User: A phenylalanine sits in a loop of this target, with a proline close by on either side. The target is a DsrE/DsrF-like family protein from Gammaproteobacteria, possibly just one domain of it, and the binder is a 94-residue minibinder. What should a binder put against a site like that? Here are the two chains.

Target sequence: MAKDSNDPTRRQFLAGAGGLAGALVLTPTVRAAEDRPSFPGEDPEVRIVFQINRDDPDYYGQILFSMGEILRQLDNQARLVAVGFGPGLRMLLKDPPETVSGELSDRIRSLMVYDADFRACRNTMDAMGLTDEELLDGVSPVPAGVLEMAQLQQEGYSYVAW
Starting binder sequence: DDDELSEEEEKKILEQLKEKFKKFLKKYMDYFDDGHKHDDGHKKYLKDLLKGVEDLNDELSEKSKRFKHNKKELRKLRQKINKLRRNLRYLIAR

Predicted complex (target, then binder):
């Protein structure tokens, strides 16, 4: 039984008297500056690696949705890497099969705006007769997907599978 | 004399630019979560967002003229801004 969650949190974030006339400022509330990088890809609070090894649109959608949700929850302070191998490599193609909708490809491109990295297993590419030019722009080939997964975890990435 | 920025003044300006860009990233995430729709309302949203991001890019270019100590960090921020600009243009055009 978890018994540590009962402490009331007295965080009075911003009791600021919203609605004060003339004080309506559209500038975002700036958190107290700690002398740290505050931006995605520079000093992430979490590092997460995703395995993509099935050619299944629901599977793809769940992974991409989760990546977006992590970025939203952590205010973009996350380093996300997705490694495609086996049948899952097809999600990373410039001209993918019909199991990868244009919307799924658009989501991949959108996540790259937030510095999410998508990496493709060279061994899978070779087995499928694919070249680097058939990958979506921004996708990085790596020698072996399984090895990439292991190396990222040794660097402190948390592994998440669907 | 007054044209020179100290390293601390540059860092402050850089953080302000980053916070503005973060606001645009949040607005883009809302479009992402709404399913990348193509109707006229969503295209209008993307065009308005692109205009805001273009204005930020212009501000970065203007402020960069006075930077001396943190030019690499500005370049990194411009690269992130350009990723968003390129993607917005792609979505608007298709």
């Amino acid at each position: 039984m978890a018994k540590d969650s009962n402490d009331p949190t007295r965080r009075q974030f911003l009791a600021g008297a919203g609605g004060l006339a003339g004080a309506l400022v559209l500038t975002p509330t700036v958190r107290a500056a700690e002398d740290r990088p505050s931006f995605p890809g520079e000093d992430p609070e979490v590092r997460i690696v995703f395995q993509i090894n099935r050619d299944d649109p629901d599977y793809y959608g769940q992974i991409l949705f989760s990546m977006g949700e992590i970025l939203r929850q952590l205010d973009n302070q996350a380093r996300l890497v997705a490694v495609g191998f086996g049948p899952g490599l097809r999600m990373l193609l410039k001209d993918p099969p019909e199991t990868v909708s244009g919307e799924l490809s658009d989501r991949i491109r959108s996540l790259m705006v937030y510095d999410a990295d998508f990496r493709a297993c060279r061994n899978t590419m070779d087995a499928m007769g694919l070249t680097d030019e058939e990958l979506l722009d921004g996708v990085s080939p790596v020698p072996a997907g399984v090895l990439e997964m292991a190396q990222l975890q040794q660097e402190g990435y948390s592994y998440v599978a669907w | 004399d007054d044209d020179e920025l100290s390293e601390e003044e540059e860092k402050k300006i850089l953080e302000q630019l980053k916070e503005k860009f973060k606001k645009f990233l949040k607005k883009y995430m809302d479009y992402f979560d709404d399913g990348h729709k193509h109707d006229d309302g969503h295209k209008k949203y993307l065009k308005d967002l692109l205009k805001g991001v273009e204005d930020l890019n212009d501000e970065l270019s203007e402020k960069s003229k006075r930077f001396k100590h943190n030019k690499k960090e500005l370049r990194k921020l411009r690269q992130k801004i350009n990723k968003l600009r390129r993607n917005l243009r792609y979505l608007i055009a298709r």

Advisor: That phenylalanine is the target's Phe39, between Pro37 and Pro40. In the starting design, the binder's Lys18, Phe21 and Lys80 all rest on it. Further along, helices 1 and 3 of the binder reach the target's Asp106 to Tyr114 stretch, which mixes charged, polar and greasy residues. Every structure and ranking discussed here is computed from predicted complexes, not measured, so real binding remains unknown.

User: Start with two replacements together: phenylalanine 32 to isoleucine in helix 1 and leucine 84 to arginine in helix 3. What do they disturb?

Advisor: Phe32 packs against the target's Arg107, Ser110 and Leu111, while Leu84 covers its Val113. The design ranks far worse, and the starting binder remains the current lead. The model settles on no reliable pose, so there are no new contacts to read. A charged arginine probably suits greasy Val113 poorly, but the pair doesn't show which replacement does the damage.

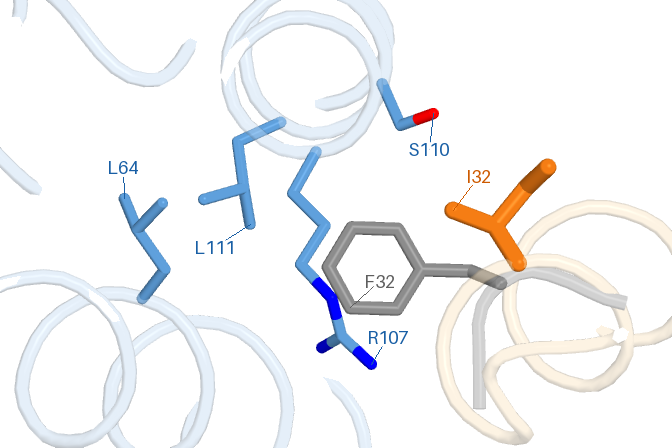
Close-up of phenylalanine 32 to isoleucine, laid onto the earlier design's pose, near the target's Leu64, Arg107, Ser110 and Leu111; old side chain gray, new one orange, target residues blue. In every panel, a dashed line is a polar contact in that particular model; the description keeps to bonds found in a majority of the models.

User: What about phenylalanine 21 to lysine, on its own, in helix 1?

Advisor: Phe21 lies against the target's Phe39, one aromatic ring meeting another. With lysine there, the design is a far poorer predicted binder and isn't kept. Again the binding pose can't be trusted. As a single replacement, though, it puts the loss on position 21, likely because lysine gives up a large greasy surface for a charge.

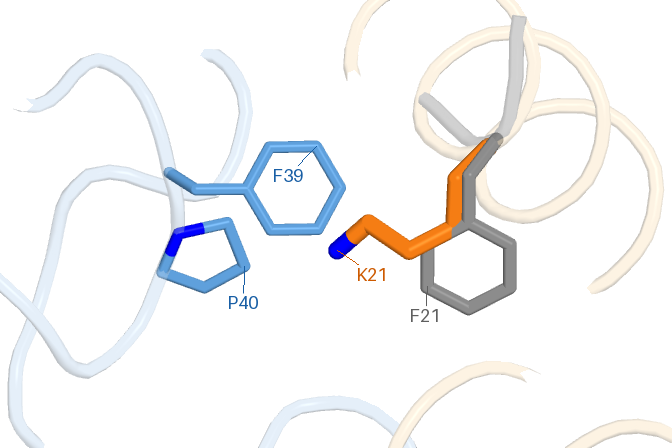
Close-up of phenylalanine 21 to lysine, laid onto the earlier design's pose, with the target's Phe39 and Pro40.

User: Now two swaps to phenylalanine: tyrosine 28 in helix 1 and histidine 36 in the loop after it. Both old residues have polar groups. Are those needed?

Advisor: Both use them: Tyr28 and His36 each hydrogen-bond to the target's Ser110. Tyr28 also packs on Ser110 and Tyr114, and His36 on Asp106, Arg107 and Ser110. Even so, the design ranks far better and becomes the current lead, carrying both phenylalanines forward. The packing at both positions stays while their hydrogen bonds go, and the binder's Asn87 picks up one to Ser110. Perhaps greasy aromatic surface is worth more here than those polar groups, though the two replacements aren't separated.

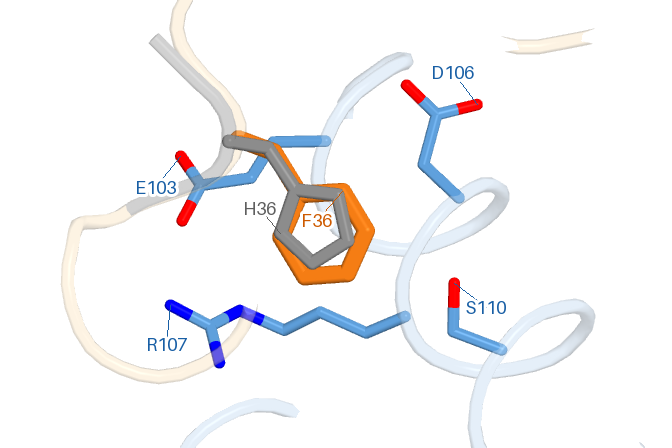
Close-up of histidine 36 to phenylalanine, with the target's Glu103, Asp106, Arg107 and Ser110.

User: Next, leucine 25 to asparagine in helix 1, along with leucine 77 to tryptophan in helix 3. One loses grease, the other gains it.

Advisor: Leu25 packs on the target's Pro40 and Tyr114, and its backbone hydrogen-bonds to Tyr114. Leu77 sits on Phe39. This design ranks far worse, so both leucines stay. Asn25 still packs on and hydrogen-bonds to Tyr114 but leaves Pro40, whereas Trp77 covers both Phe39 and Pro40. Elsewhere, Lys18 lets go of Phe39 and Met29 loses its backbone hydrogen bond to Tyr114. Polar asparagine may be a poor substitute for leucine in this greasy spot, but tryptophan could share the blame.

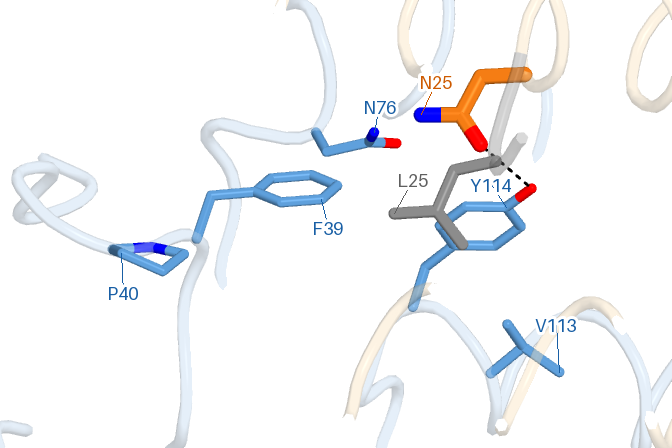
Close-up of leucine 25 to asparagine, with the target's Phe39, Pro40, Asn76, Val113 and Tyr114.

User: Let's remove some charge: aspartate 33 to asparagine in helix 1 and arginine 94 to alanine at the chain's end.

Advisor: Asp33 forms a salt bridge with the target's Arg72, and Arg94 forms one with its Asp106. The design ranks about level with the current lead, which stays as it is. Asn33 only grazes the target around Phe65, Gly68, Glu69 and Arg72, and Ala94 has no lasting contact. Tyr90 of the binder now packs on Asp106, which may offset part of the loss. As a pair, then, these salt bridges look dispensable in the prediction.

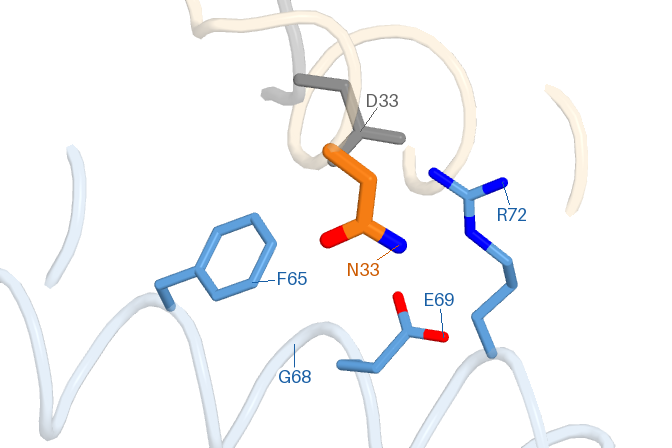
Close-up of aspartate 33 to asparagine, with the target's Phe65, Gly68, Glu69 and Arg72.

User: And lysine 27 to valine, also in helix 1?

Advisor: Lys27 has no steady contact with the target. The outcome is no real change in rank, and the lysine is retained. Val27 doesn't touch the target steadily either, though the predicted pose shifts. A position without interface contacts can plausibly take either side chain.

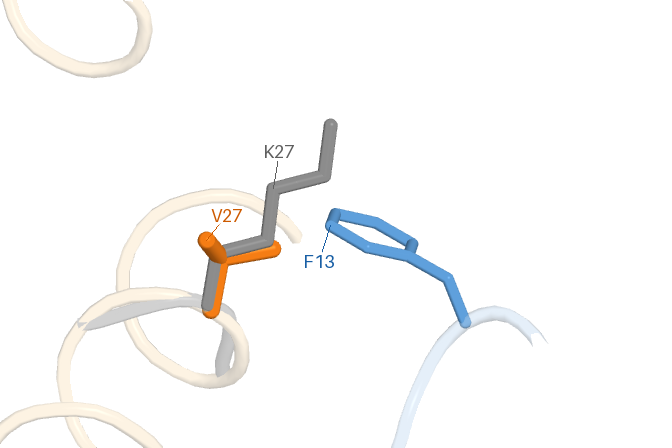
Close-up of lysine 27 to valine, with the old binder laid onto the new pose and the target's Phe13 drawn.

User: Consider glutamate 19 to arginine and phenylalanine 24 to alanine, both in helix 1. The first reverses a charge, the second removes a ring.

Advisor: Glu19 packs on the target's Pro37, while Phe24 has no steady target contact. This one is a better predicted binder and takes over as the current lead, so Arg19 and Ala24 carry forward. Arg19 keeps to Pro37, and Ala24 remains out of contact. The binder's Lys76 gains packing on Phe39 as Phe21 loses its own. Positive charge may suit this edge better, since the target's Glu34 and Asp35 are nearby, but the gain can't be assigned to either replacement.

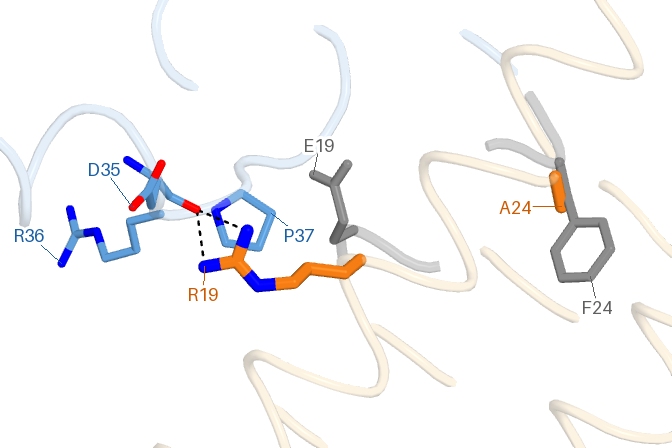
Close-up of glutamate 19 to arginine and phenylalanine 24 to alanine, with the target's Asp35, Arg36 and Pro37.

User: Phenylalanine 36 arrived together with another replacement. What if it alone becomes glycine?

Advisor: In the current lead, Phe36 packs on the target's Asp106, Arg107 and Ser110. Without that side chain the design ranks worse, and Phe36 stays. Gly36 has no steady contact, and Phe32 drops its packing on Gly68 and Leu111. His38 does gain a hydrogen bond to Asp106, evidently not enough to compensate. The simplest inference is that the loop needs side-chain bulk here.

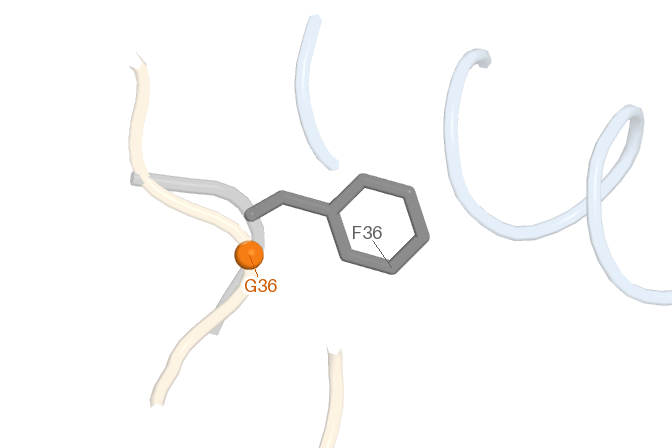
Close-up of phenylalanine 36 to glycine, with the old binder laid onto the new pose and no target residue close enough to be drawn.

User: Back to position 25: leucine to phenylalanine this time, with lysine 83 to valine in helix 3. Does a bigger greasy group work?

Advisor: Leu25 still packs on the target's Pro40 and Tyr114, with its backbone hydrogen-bonded to Tyr114. Lys83 hydrogen-bonds to the backbone of Met112. The new design falls far below the current lead in rank, and neither replacement is adopted. No dependable pose emerges to show new contacts. Phenylalanine may be too large for leucine's place, but the loss of Lys83 is an equally open explanation.

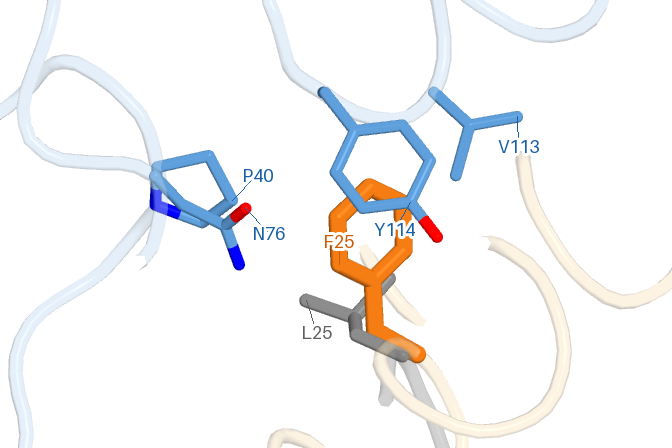
Close-up of leucine 25 to phenylalanine, laid onto the earlier design's pose, with the target's Pro40, Asn76, Val113 and Tyr114.

User: Then try a long charged chain: leucine 25 to lysine, with glutamate 73 to histidine in helix 3.

Advisor: Leu25 has the same contacts as before, and Glu73 lies near the target's Glu42, where like charges should repel. Removing that clash might sound useful, yet the pair is a far poorer predicted binder, and the current lead stands. The prediction gives no pose firm enough to interpret. Placing a charge where leucine meets Pro40 and Tyr114 is a likely problem, although histidine 73 isn't cleared.

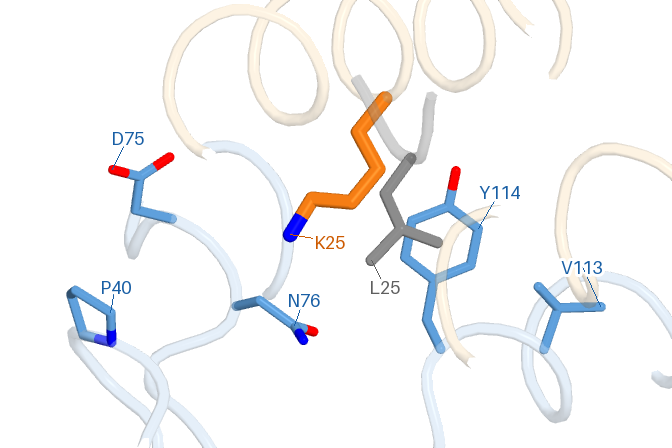
Close-up of leucine 25 to lysine, with the target's Pro40, Asp75, Asn76, Val113 and Tyr114.

User: How about lysine 26 to arginine in helix 1 and lysine 80 to methionine in helix 3?

Advisor: Lys26 makes only marginal contact with the target's Asp75, and Lys80 packs on Phe39. The two designs rank about equally, so both lysines remain. Arg26 finds no lasting contact, while Met80 covers Phe39 and Pro40, and Glu73 also comes to rest on Phe39. Methionine, being long and greasy, probably preserves what Lys80 offers the ring.

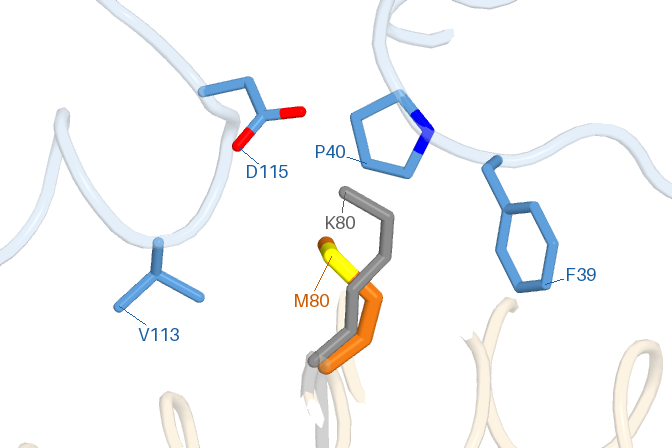
Close-up of lysine 80 to methionine, with the target's Phe39, Pro40, Val113 and Asp115.

User: Does the same exchange work at position 18? Lysine 18 to methionine in helix 1, plus glutamate 62 to lysine in helix 2.

Advisor: Lys18 packs on the target's Pro37 and Phe39; Glu62 has no steady contact. The design ranks worse, so Lys18 and Glu62 stay. Yet Met18 touches Pro37, Ser38 and Phe39, and Lys62 remains clear of the target, while the pose shifts. The contacts therefore don't explain the drop. Losing a positive charge near the acidic edge may matter, but that is tentative.

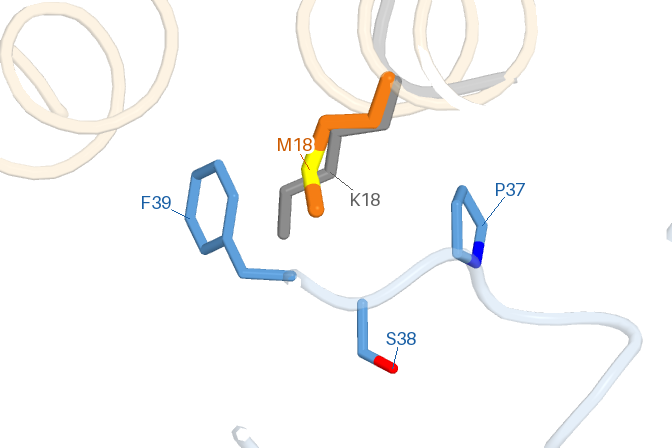
Close-up of lysine 18 to methionine, with the old binder laid onto the new pose and the target's Pro37, Ser38 and Phe39.

User: Here's one away from the interface: tyrosine 45 to tryptophan in helix 2.

Advisor: Tyr45 has no steady contact with the target. The replacement ranks better than the current lead and supersedes it, so Trp45 carries forward. It doesn't touch the target either. Instead, Phe32 gains a backbone hydrogen bond to Arg107 and packing on Tyr114 while leaving Gly68, and His38 hydrogen-bonds to Asp106. Any benefit must be indirect, and the contacts don't show how it arises.

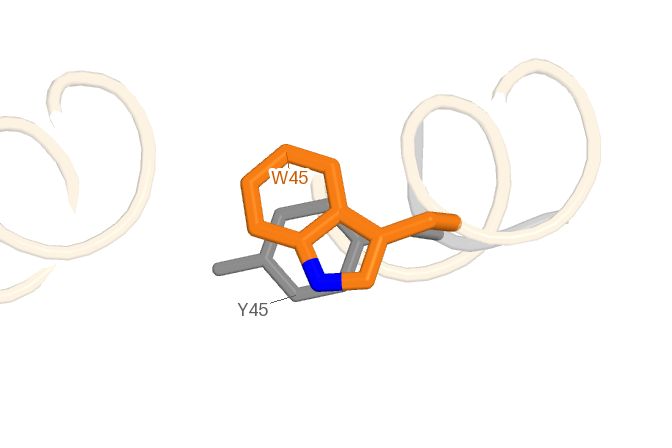
Close-up of tyrosine 45 to tryptophan, with no target residue close enough to be drawn.

User: Now phenylalanine 28 back to tyrosine, with phenylalanine 36 to leucine. Could a hydrogen bond and a smaller greasy group do the job?

Advisor: Phe28 packs on the target's Ser110 and Tyr114, and Phe36 on Glu103, Asp106, Arg107 and Ser110. Together the replacements rank far worse, and both phenylalanines stay. Tyr28 does recover its hydrogen bond to Ser110 and keeps its packing, but Leu36 reaches only Asp106 and Arg107. The new hydrogen bonds of Phe32 and His38 vanish too, as does Phe32's packing on Tyr114. Leucine's smaller, non-aromatic side chain may cover too little, though Tyr28 could contribute.

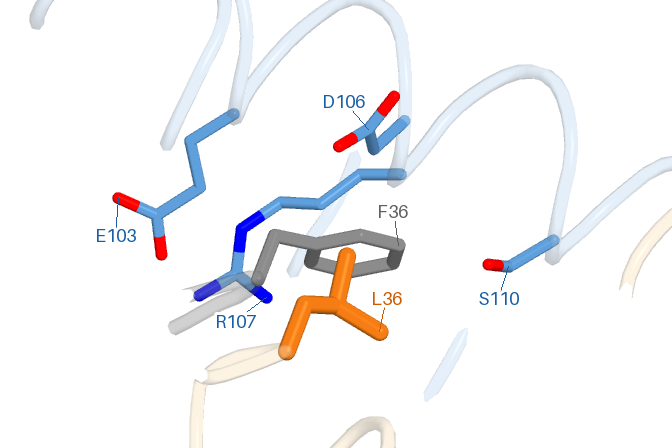
Close-up of phenylalanine 36 to leucine, with the target's Glu103, Asp106, Arg107 and Ser110.

User: And lysine 18 to glutamate, paired with lysine 83 to methionine?

Advisor: Lys18 packs on the target's Pro37 and Phe39. Lys83 packs on Met112 and hydrogen-bonds to its backbone. The result is a far poorer predicted binder, so both lysines are kept. No pose is predicted with confidence. A negative charge at 18 is likely unwelcome near Glu34 and Asp35, but the change at 83 is tangled up with it.

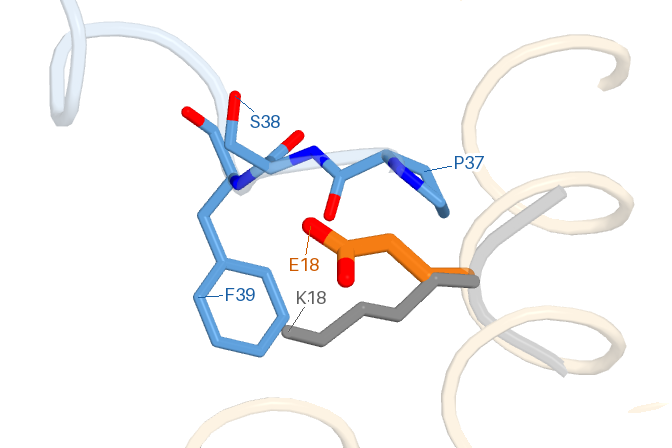
Close-up of lysine 18 to glutamate, laid onto the earlier design's pose, with the target's Pro37, Ser38 and Phe39.

User: So which design stands at the end?

Advisor: The best is the lead with Arg19, Ala24, Phe28, Phe36 and Trp45, and it ranks far better than the starting design.

Final binder sequence: DDDELSEEEEKKILEQLKRKFKKALKKFMDYFDDGFKHDDGHKKWLKDLLKGVEDLNDELSEKSKRFKHNKKELRKLRQKINKLRRNLRYLIAR

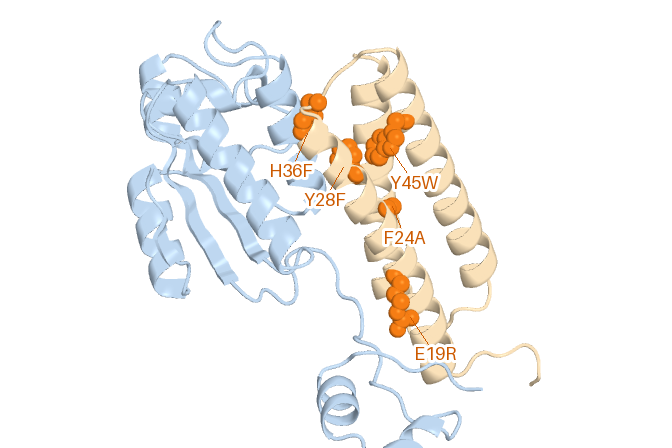
The whole final complex, with the target pale blue, the binder pale orange and the side chains that differ from the start shown as orange spheres.

User: What does this target want from a binder, then?

Advisor: The predictions favor a greasy core with positive charge at its edge. Around the target's Phe39 and Pro40, they favor phenylalanine at 21 and leucine at 25. Lysine fails alone at 21, even though Phe21's direct contact with Phe39 is later lost in a better design, so its role may go beyond that contact. At 25, asparagine, phenylalanine and lysine all accompany large drops, but always beside a second replacement.

Against the Asp106 to Tyr114 stretch, a large aromatic at 36 is the clearest need: glycine alone ranks worse, and leucine does badly alongside Tyr28. Phenylalanine at 28 travels with the gains, but its own share is unknown. Keeping Phe32 and Leu84 is sensible, since changing them together is costly.

Lysine is the safer choice at 18 and 83, though neither is tested alone. Position 80 appears to accept lysine or methionine, and the salt bridges from 33 and 94 look expendable as a pair. Arginine at 19 and alanine at 24 help as a pair. Position 27 tolerates change, while tryptophan at 45 shows that a residue off the interface can still matter. Above all, avoid putting charge in the greasy core or trading away the aromatic bulk at 36 for a hydrogen bond elsewhere.